How do you grip a protein surface where greasy side chains lie right beside charged ones? That is the problem at this site on a putative quinol monooxygenase from Klebsiella. A binder has to cover nonpolar patches on helices and strands, while offering partners to any polar groups it takes away from water.

Here is the target: MNINIVVFIYPEESFFDEMIFLFKKLKHQTDKEDGCLQFDVYLHEEKFILIEKWENQQSIDTHMSKDYTQNFIGDTKPHIIKTEVYRLKGL

And here is our starting minibinder, 85 residues long: MEEVKKFVEGLSPEEAEELFLAVLAFFKENGGPPEGELAEEFEVGRDALEAIYRRVKNKELKLDPRIEAQLEFWAIYALGLPEDQ

Co-folded model of the target and the binder:
């Protein structure tokens, strides 16, 4: 069963432009992953919105273990005010 | 999970950091859509990461801040655990 996730990330205002750059890199790398069915990043006001679809939990485990994912998290966490993550159920 | 939780409870901060990195290395080296062959090993790995996260969240462990950030996001994002307690 595919896994659908929505992520909202609220960065500090001063870091917003850098976050755009970092998300473009993350998307480029993530789109290549075998279990990644969708990884789209959008802007709305003060936040980024990620629309994701993964083949299974192990695909997510693998994504989270990638060096580029870990580096993204480590580099951005000090500049993020809030993160919201929703694992969605389809109707 | 009980065996994994008990094992993690005995770890020093350095040992917990080493386990975190070892689990991530395992996921990285054996990733991709699984055919079920390593499903139990992935589940044990996820259980270990959750156990470490819970000890950090409960302030029973203090790890390198970069590792704590990675672990926290892993728990929220990959496991669906609540961000705030």
């Amino acid at each position: 069963m595919n896994i659908n996730i929505v992520v909202f990330i609220y960065p500090e205002e001063s870091f917003f432009d850098e976050m755009i750059f970092l998300f473009k890199k993350l998307k480029h790398q993530t789109d290549k992953e075998d279990g990644c069915l969708q990884f789209d990043v959008y802007l709305h006001e003060e936040k980024f919105i990620l629309i994701e679809k993964w083949e299974n939990q192990q695909s997510i485990d693998t994504h989270m273990s990638k060096d580029y994912t870990q580096n993204f998290i480590g580099d951005t966490k000090p500049h993020i005010i809030k993160t919201e993550v929703y694992r969605l159920k389809g109707l | 999970m009980e065996e994994v939780k008990k094992f993690v409870e005995g770890l020093s901060p350095e040992e917990a950091e080493e386990l975190f990195l070892a689990v991530l290395a395992f996921f990285k080296e054996n990733g991709g859509p699984p055919e079920g062959e390593l499903a139990e090993e992935f589940e044990v790995g996820r259980d270990a990461l959750e156990a470490i996260y819970r000890r950090v969240k409960n302030k029973e462990l203090k790890l390198d801040p970069r590792i704590e950030a990675q672990l926290e996001f892993w728990a929220i994002y990959a496991l669906g655990l609540p961000e705030d307690q």

Every structure and every effect on binding here is computed by a predictive model, and none is measured.

At the start, the binder's helix 4 lays F73, W74 and Y77 around the target's M64. Helices 2 and 3 bring F27, F42 and R46 against the target's D61. Each mutant is made from the current lead and compared with it, beginning with this design.

## Mutant 1: E72M

E72M, in helix 4, is predicted to diminish binding. The glutamate forms a salt bridge with the target's K77, which neutral methionine cannot do. Losing that pairing may be the cost, though the mutant cannot be placed reliably on the target.

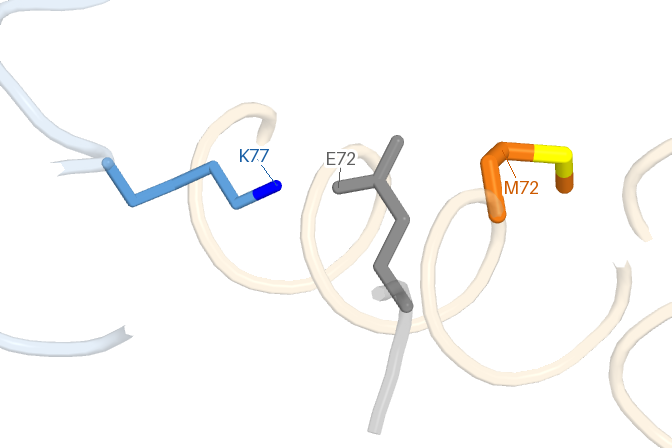
E72M beside the target's K77, with the old side chain in gray, the new one in orange and the target's residues in blue. Dashes in these pictures mark polar contacts in a single prediction; the discussion ignores those that don't recur across predictions.

## Mutant 2: Y77F and E83Q

With Y77F in helix 4 and E83Q in a loop, predicted affinity stays about level. The tyrosine nestles among the target's I5, V7, I60, H63 and M64 and hydrogen-bonds to E52 and W54. Phenylalanine, lacking the hydroxyl, gives up those bonds and packs only against V7 and M64, while its backbone bonds to the target's R87. Meanwhile, the new glutamine settles against the target's E84 and V85, so gains may offset losses. We keep the starting design.

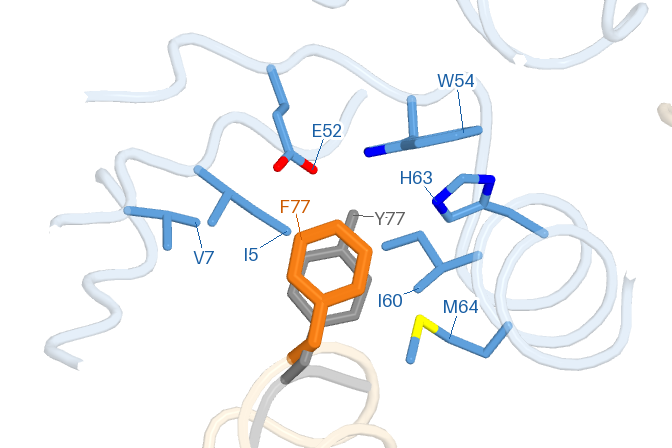
Y77F among the target's I5, V7, E52, W54, I60, H63 and M64.

## Mutant 3: F27M and Y77F

Pair Y77F with F27M in helix 2, and the modelled interaction gets much weaker. Both the ring against the target's D61 and the hydroxyl serving its E52 and W54 are gone, and no dependable arrangement emerges. Since Y77F is tolerated alongside E83Q, we might suspect F27M, but neither mutation is tested alone.

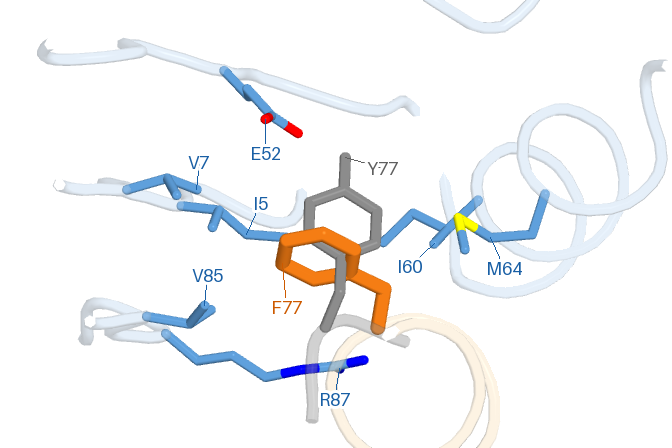
Y77F with the target's I5, V7, E52, I60, M64, V85 and R87.

## Mutant 4: F42W

F42W, in helix 3, comes out behind in the prediction. Phenylalanine lies against the target's Q58 and D61. Perhaps the larger indole fits poorly on that helical surface, but the mutant's position is too uncertain to tell.

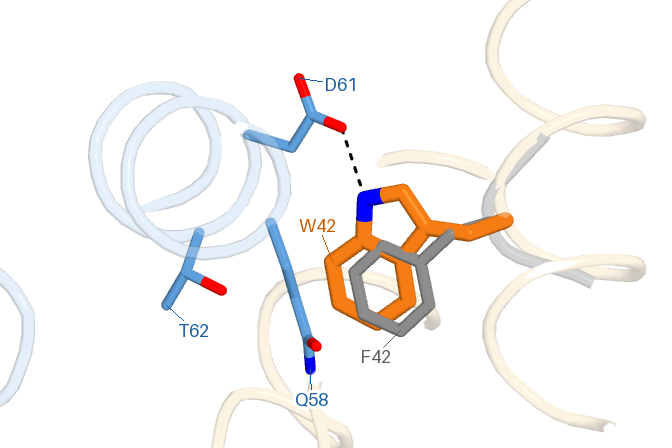
F42W near the target's Q58, D61 and T62.

## Mutant 5: R46T

Predicted affinity decreases with R46T, one turn along helix 3. Arginine rests against the target's Q57 and forms a salt bridge with its D61. Threonine is short, uncharged and less comfortable in a helix. Any of these could matter, and the model offers no trustworthy complex to distinguish them.

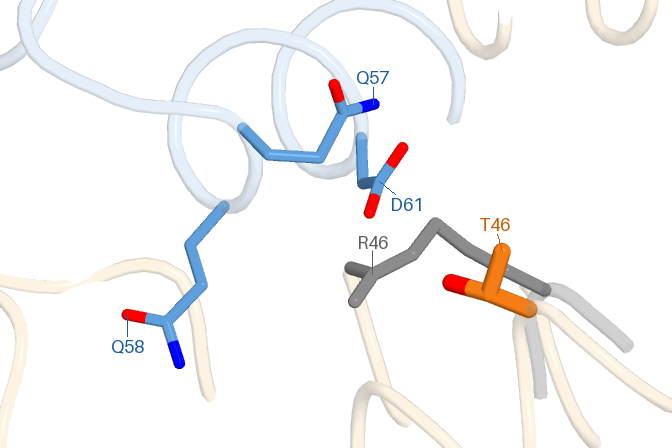
R46T opposite the target's Q57, Q58 and D61.

## Mutant 6: F27Y

F27Y leaves predicted binding essentially unchanged. Either ring leans on the target's D61, and the added hydroxyl finds no hydrogen-bond partner on the target. There seems to be room for it but little use, so the current lead keeps phenylalanine.

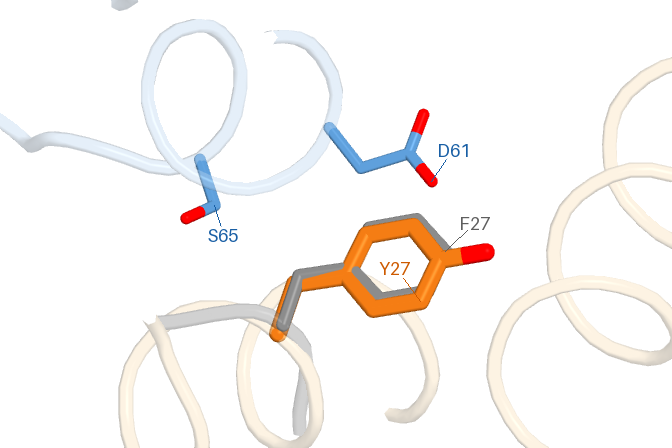
F27Y next to the target's D61 and S65.

## Mutant 7: F42W and A69Q

Combining F42W with A69Q in helix 4 brings a large predicted loss. The small alanine normally touches the target's K77. The drop exceeds that of F42W alone, suggesting that glutamine adds a penalty, although without a reliable complex we cannot say that crowding is the cause.

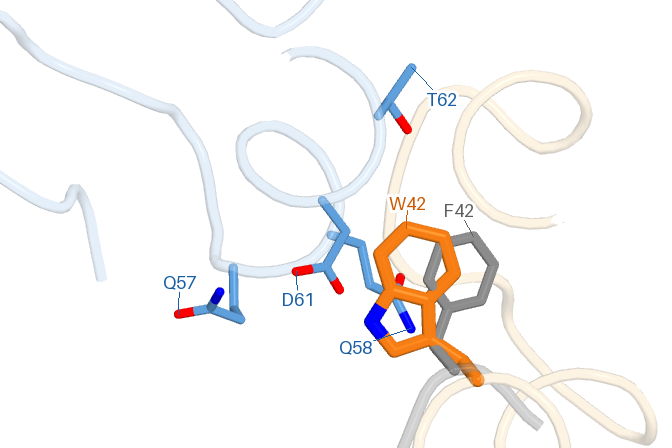
F42W, laid onto the earlier design's pose, with the target's Q57, Q58, D61 and T62.

## Mutant 8: F42Y and Y77W

The modelled interaction gets weaker with F42Y and Y77W. One adds a hydroxyl to the ring facing the target's Q58 and D61. The other puts a bulkier ring where tyrosine bonds to the target's E52 and W54. Either could disturb the fit, and the new contacts remain unresolved.

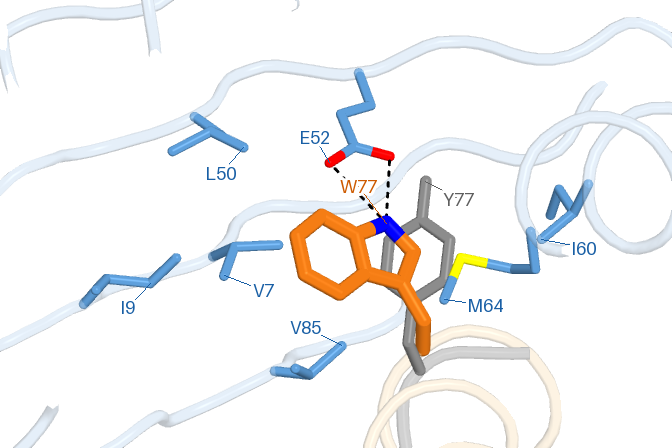
Y77W amid the target's V7, I9, L50, E52, I60, M64 and V85.

## Mutant 9: A39D and R46F

A39D and R46F, both in helix 3, are predicted to diminish binding sharply. The alanine only grazes the target's Q58, while the arginine pairs with its D61. Adding an acid and removing a base may make this helix a poorer neighbor for that aspartate, but no convincing bound structure confirms it.

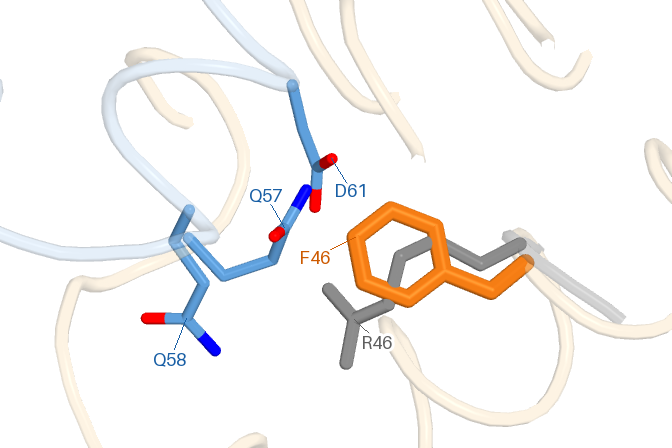
R46F, superimposed on the earlier design's pose, with the target's Q57, Q58 and D61.

## Mutant 10: F42Q and R66I

F42Q in helix 3 with R66I in helix 4 comes out far behind in the prediction. We remove both the ring covering the target's Q58 and D61 and the arginine that touches its G74 and pairs with D75. The binder's placement becomes uncertain, and we cannot divide the blame.

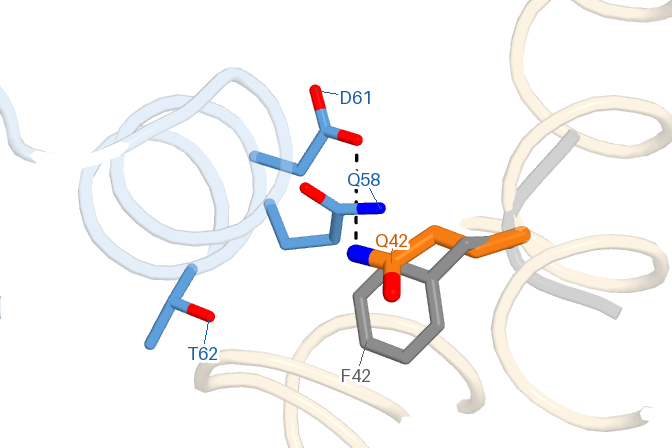
F42Q facing the target's Q58, D61 and T62.

## Mutant 11: F27L and P33I

With F27L and the loop mutation P33I, predicted affinity decreases steeply. In the current lead, the phenylalanine meets the target's D61 and the proline meets its D34. Losing a flat ring, loosening the loop, or both could be responsible, but the model settles on no clear docking.

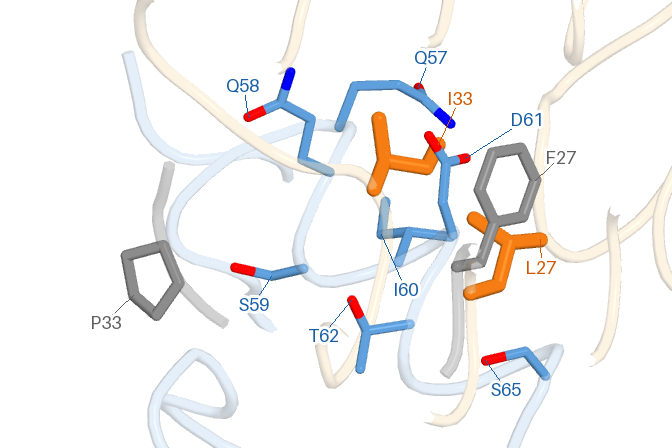
P33I and F27L, overlaid on the earlier design's pose, with the target's Q57 through T62 and S65.

## Mutant 12: G32P

G32P, in that same loop, is predicted to boost binding. Glycine merely brushes the target's S59 and T62, whereas proline packs against both and reaches D34 as well. Next door, the binder's P33 picks up the target's Q58. Proline plausibly helps by supplying contact surface while stiffening the backbone. This mutant becomes the current lead.

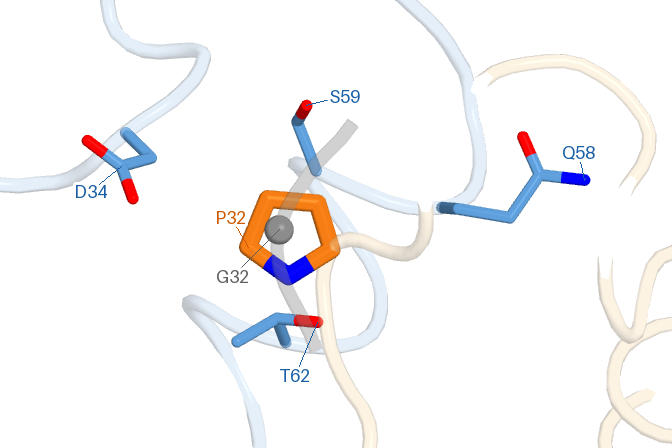
G32P with the target's D34, Q58, S59 and T62.

## Mutant 13: L24M and K28R

L24M and K28R, both in helix 2, give a predicted gain. Arginine preserves lysine's salt bridge to the target's D67 and the backbone hydrogen bond to its S65. It also packs against that serine and bonds to the serine's backbone. Methionine keeps leucine's contact with S65 but lets go of the target's Q70.

Some contacts fade elsewhere, including the bond from the binder's Y77 to the target's W54. Arginine's broad hydrogen-bonding head is an appealing explanation for the gain, but the mutations arrive together, and we carry both forward.

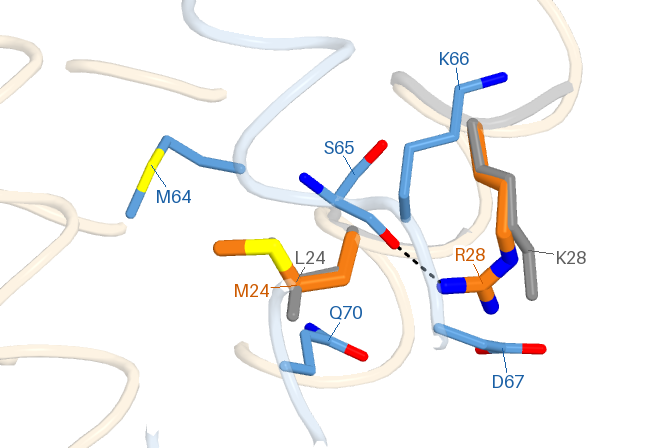
K28R and L24M along the target's M64, S65, K66, D67 and Q70.

## Mutant 14: D64E and W74Y

With D64E in a loop and W74Y in helix 4, the modelled interaction gets much stronger. In the current lead, the tryptophan packs only against the target's M64. Tyrosine keeps that contact, reaches the target's D61 and hydrogen-bonds to it. The binder's Y77 also regains its bond to the target's W54, and the binder's R66 finds the target's N71.

A phenol seems well matched here, offering a ring to methionine and a hydroxyl to aspartate. Neither acid at binder position 64 makes lasting contact with the target, though an indirect contribution remains possible. Both mutations join the current lead.

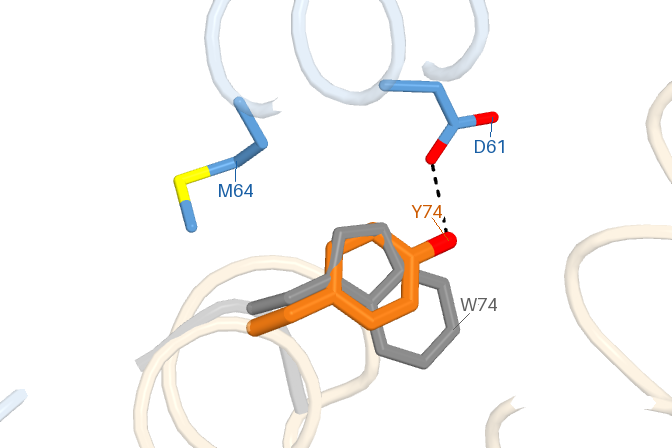
W74Y beside the target's D61 and M64.

## Mutant 15: I76A and E83L

I76A in helix 4 and E83L in the terminal loop come out about even in the prediction. Alanine still touches the target's V85, and leucine packs against the target's T83, which glutamate only skims. Isoleucine's bulk may be dispensable, or the leucine may compensate. Neither is kept.

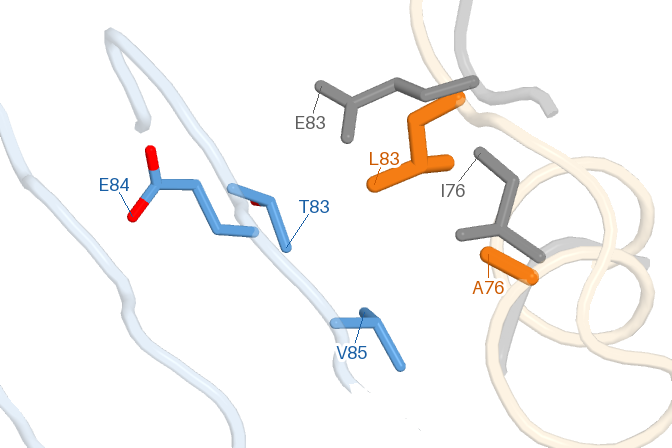
I76A and E83L by the target's T83, E84 and V85.

## Mutant 16: F20W

F20W, in helix 2, makes no appreciable difference to predicted binding. Both rings scarcely reach the target's Q70, so this position probably lies too near the edge for extra size to count. The current lead stands.

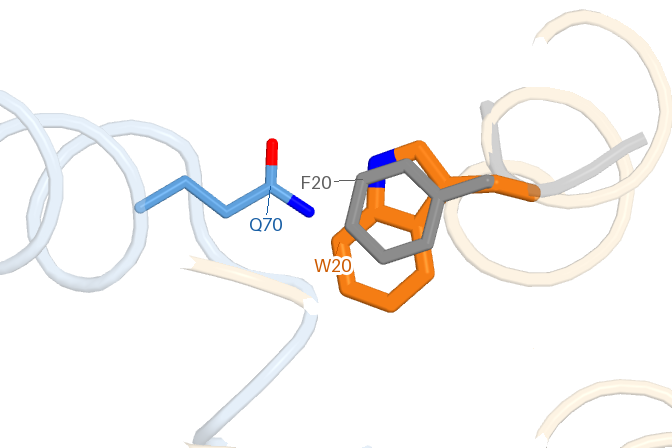
F20W near the target's Q70.

## Mutant 17: R28S and Y74W

A large predicted loss follows R28S and Y74W. Serine stays in touch with the target's S65 but forfeits the bond to that residue's backbone and the salt bridge to D67. Tryptophan still touches the target's M64 and even hydrogen-bonds to D61, yet no longer packs against the aspartate. The binder's Y77 also loses its bond to the target's W54. Charge and ring shape may both contribute.

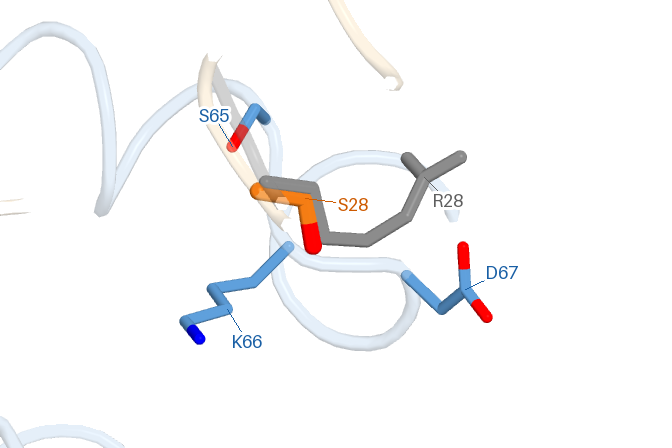
R28S with the target's S65, K66 and D67.

## Mutant 18: R46N and A78F

R46N, together with A78F in helix 4, is predicted to diminish binding greatly. Asparagine trades the salt bridge with the target's D61 for a hydrogen bond. Phenylalanine leans on the target's Q57, but the bonds from alanine's backbone to Q57 and R87 disappear. A bulky side chain may hold that backbone away, though we cannot separate the mutations' effects.

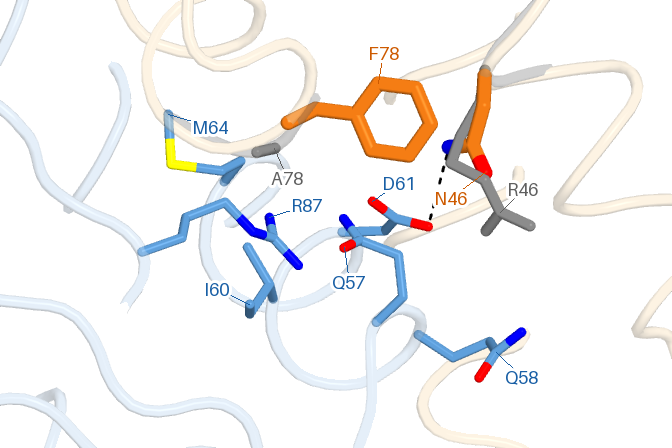
A78F and R46N among the target's Q57, Q58, I60, D61, M64 and R87.

## Mutant 19: R46A and Q70H

Predicted affinity holds roughly steady with R46A in helix 3 and Q70H in helix 4. Alanine abandons arginine's contacts with the target's Q57 and D61. Histidine still touches the target's Q70, but hydrogen-bonds to the backbone of the target's M64 instead of Q70's, and packs there too. Either this compensates, or the arginine matters less in the current lead than at the start. We adopt neither mutation.

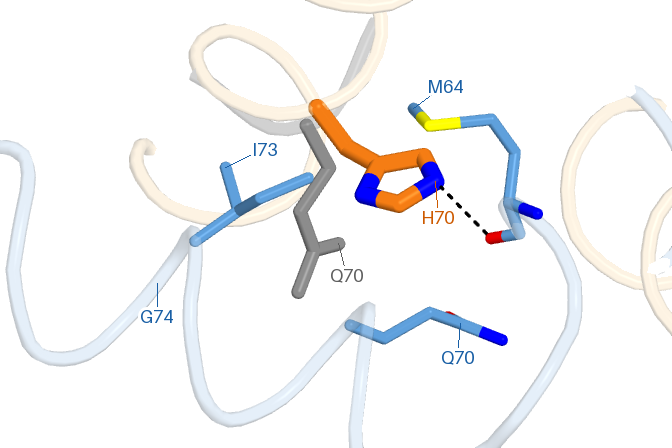
The binder's Q70H with the target's M64, Q70, I73 and G74.

## What this target wants

The best design overall is mutant 14, which carries L24M, K28R, G32P, D64E and W74Y. It comes out far ahead of the start in the prediction, with a confidently modelled interface.

Here is its sequence: MEEVKKFVEGLSPEEAEELFLAVMAFFRENGPPPEGELAEEFEVGRDALEAIYRRVKNKELKLEPRIEAQLEFYAIYALGLPEDQ

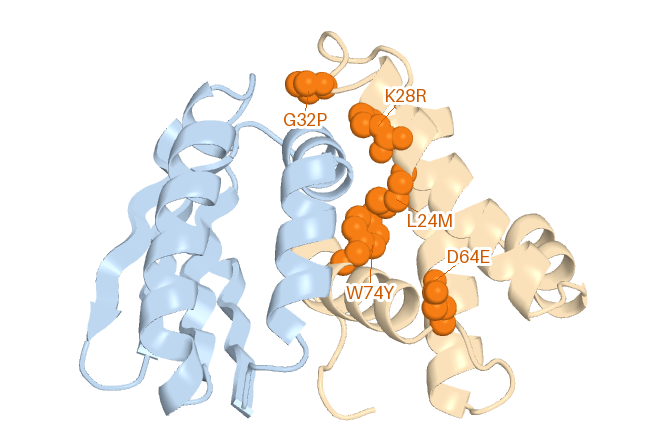
The whole final complex, with the target in pale blue, the binder in pale orange and the side chains that differ from the start as orange spheres.

So what do the predictions favor? At the center, they favor aromatic rings on the binder's helix 4. F73 covers the target's M64 and I73, Y74 spans its M64 and D61, and Y77 reaches its nonpolar strand residues while bonding to E52 and W54. Tyrosine appears to suit this mixed chemistry, although phenylalanine at 77 is tolerated in one pairing.

Around that center, they favor phenylalanine or tyrosine at binder position 27, phenylalanine at 42, and proline at 32 against the target's D34, S59 and T62. Long, positive side chains at 28, 46 and 66 meet the target's D67, D61 and D75, respectively, though the one at 46 can go when Q70H accompanies the change.

The predictions argue against tryptophan at binder position 42, threonine at 46 and methionine in place of E72. More tentatively, since the evidence comes from paired mutations, they discourage removing the ring at 27, shortening R28, restoring tryptophan at 74, or adding bulk at 78, where the binder's own backbone bonds to the target.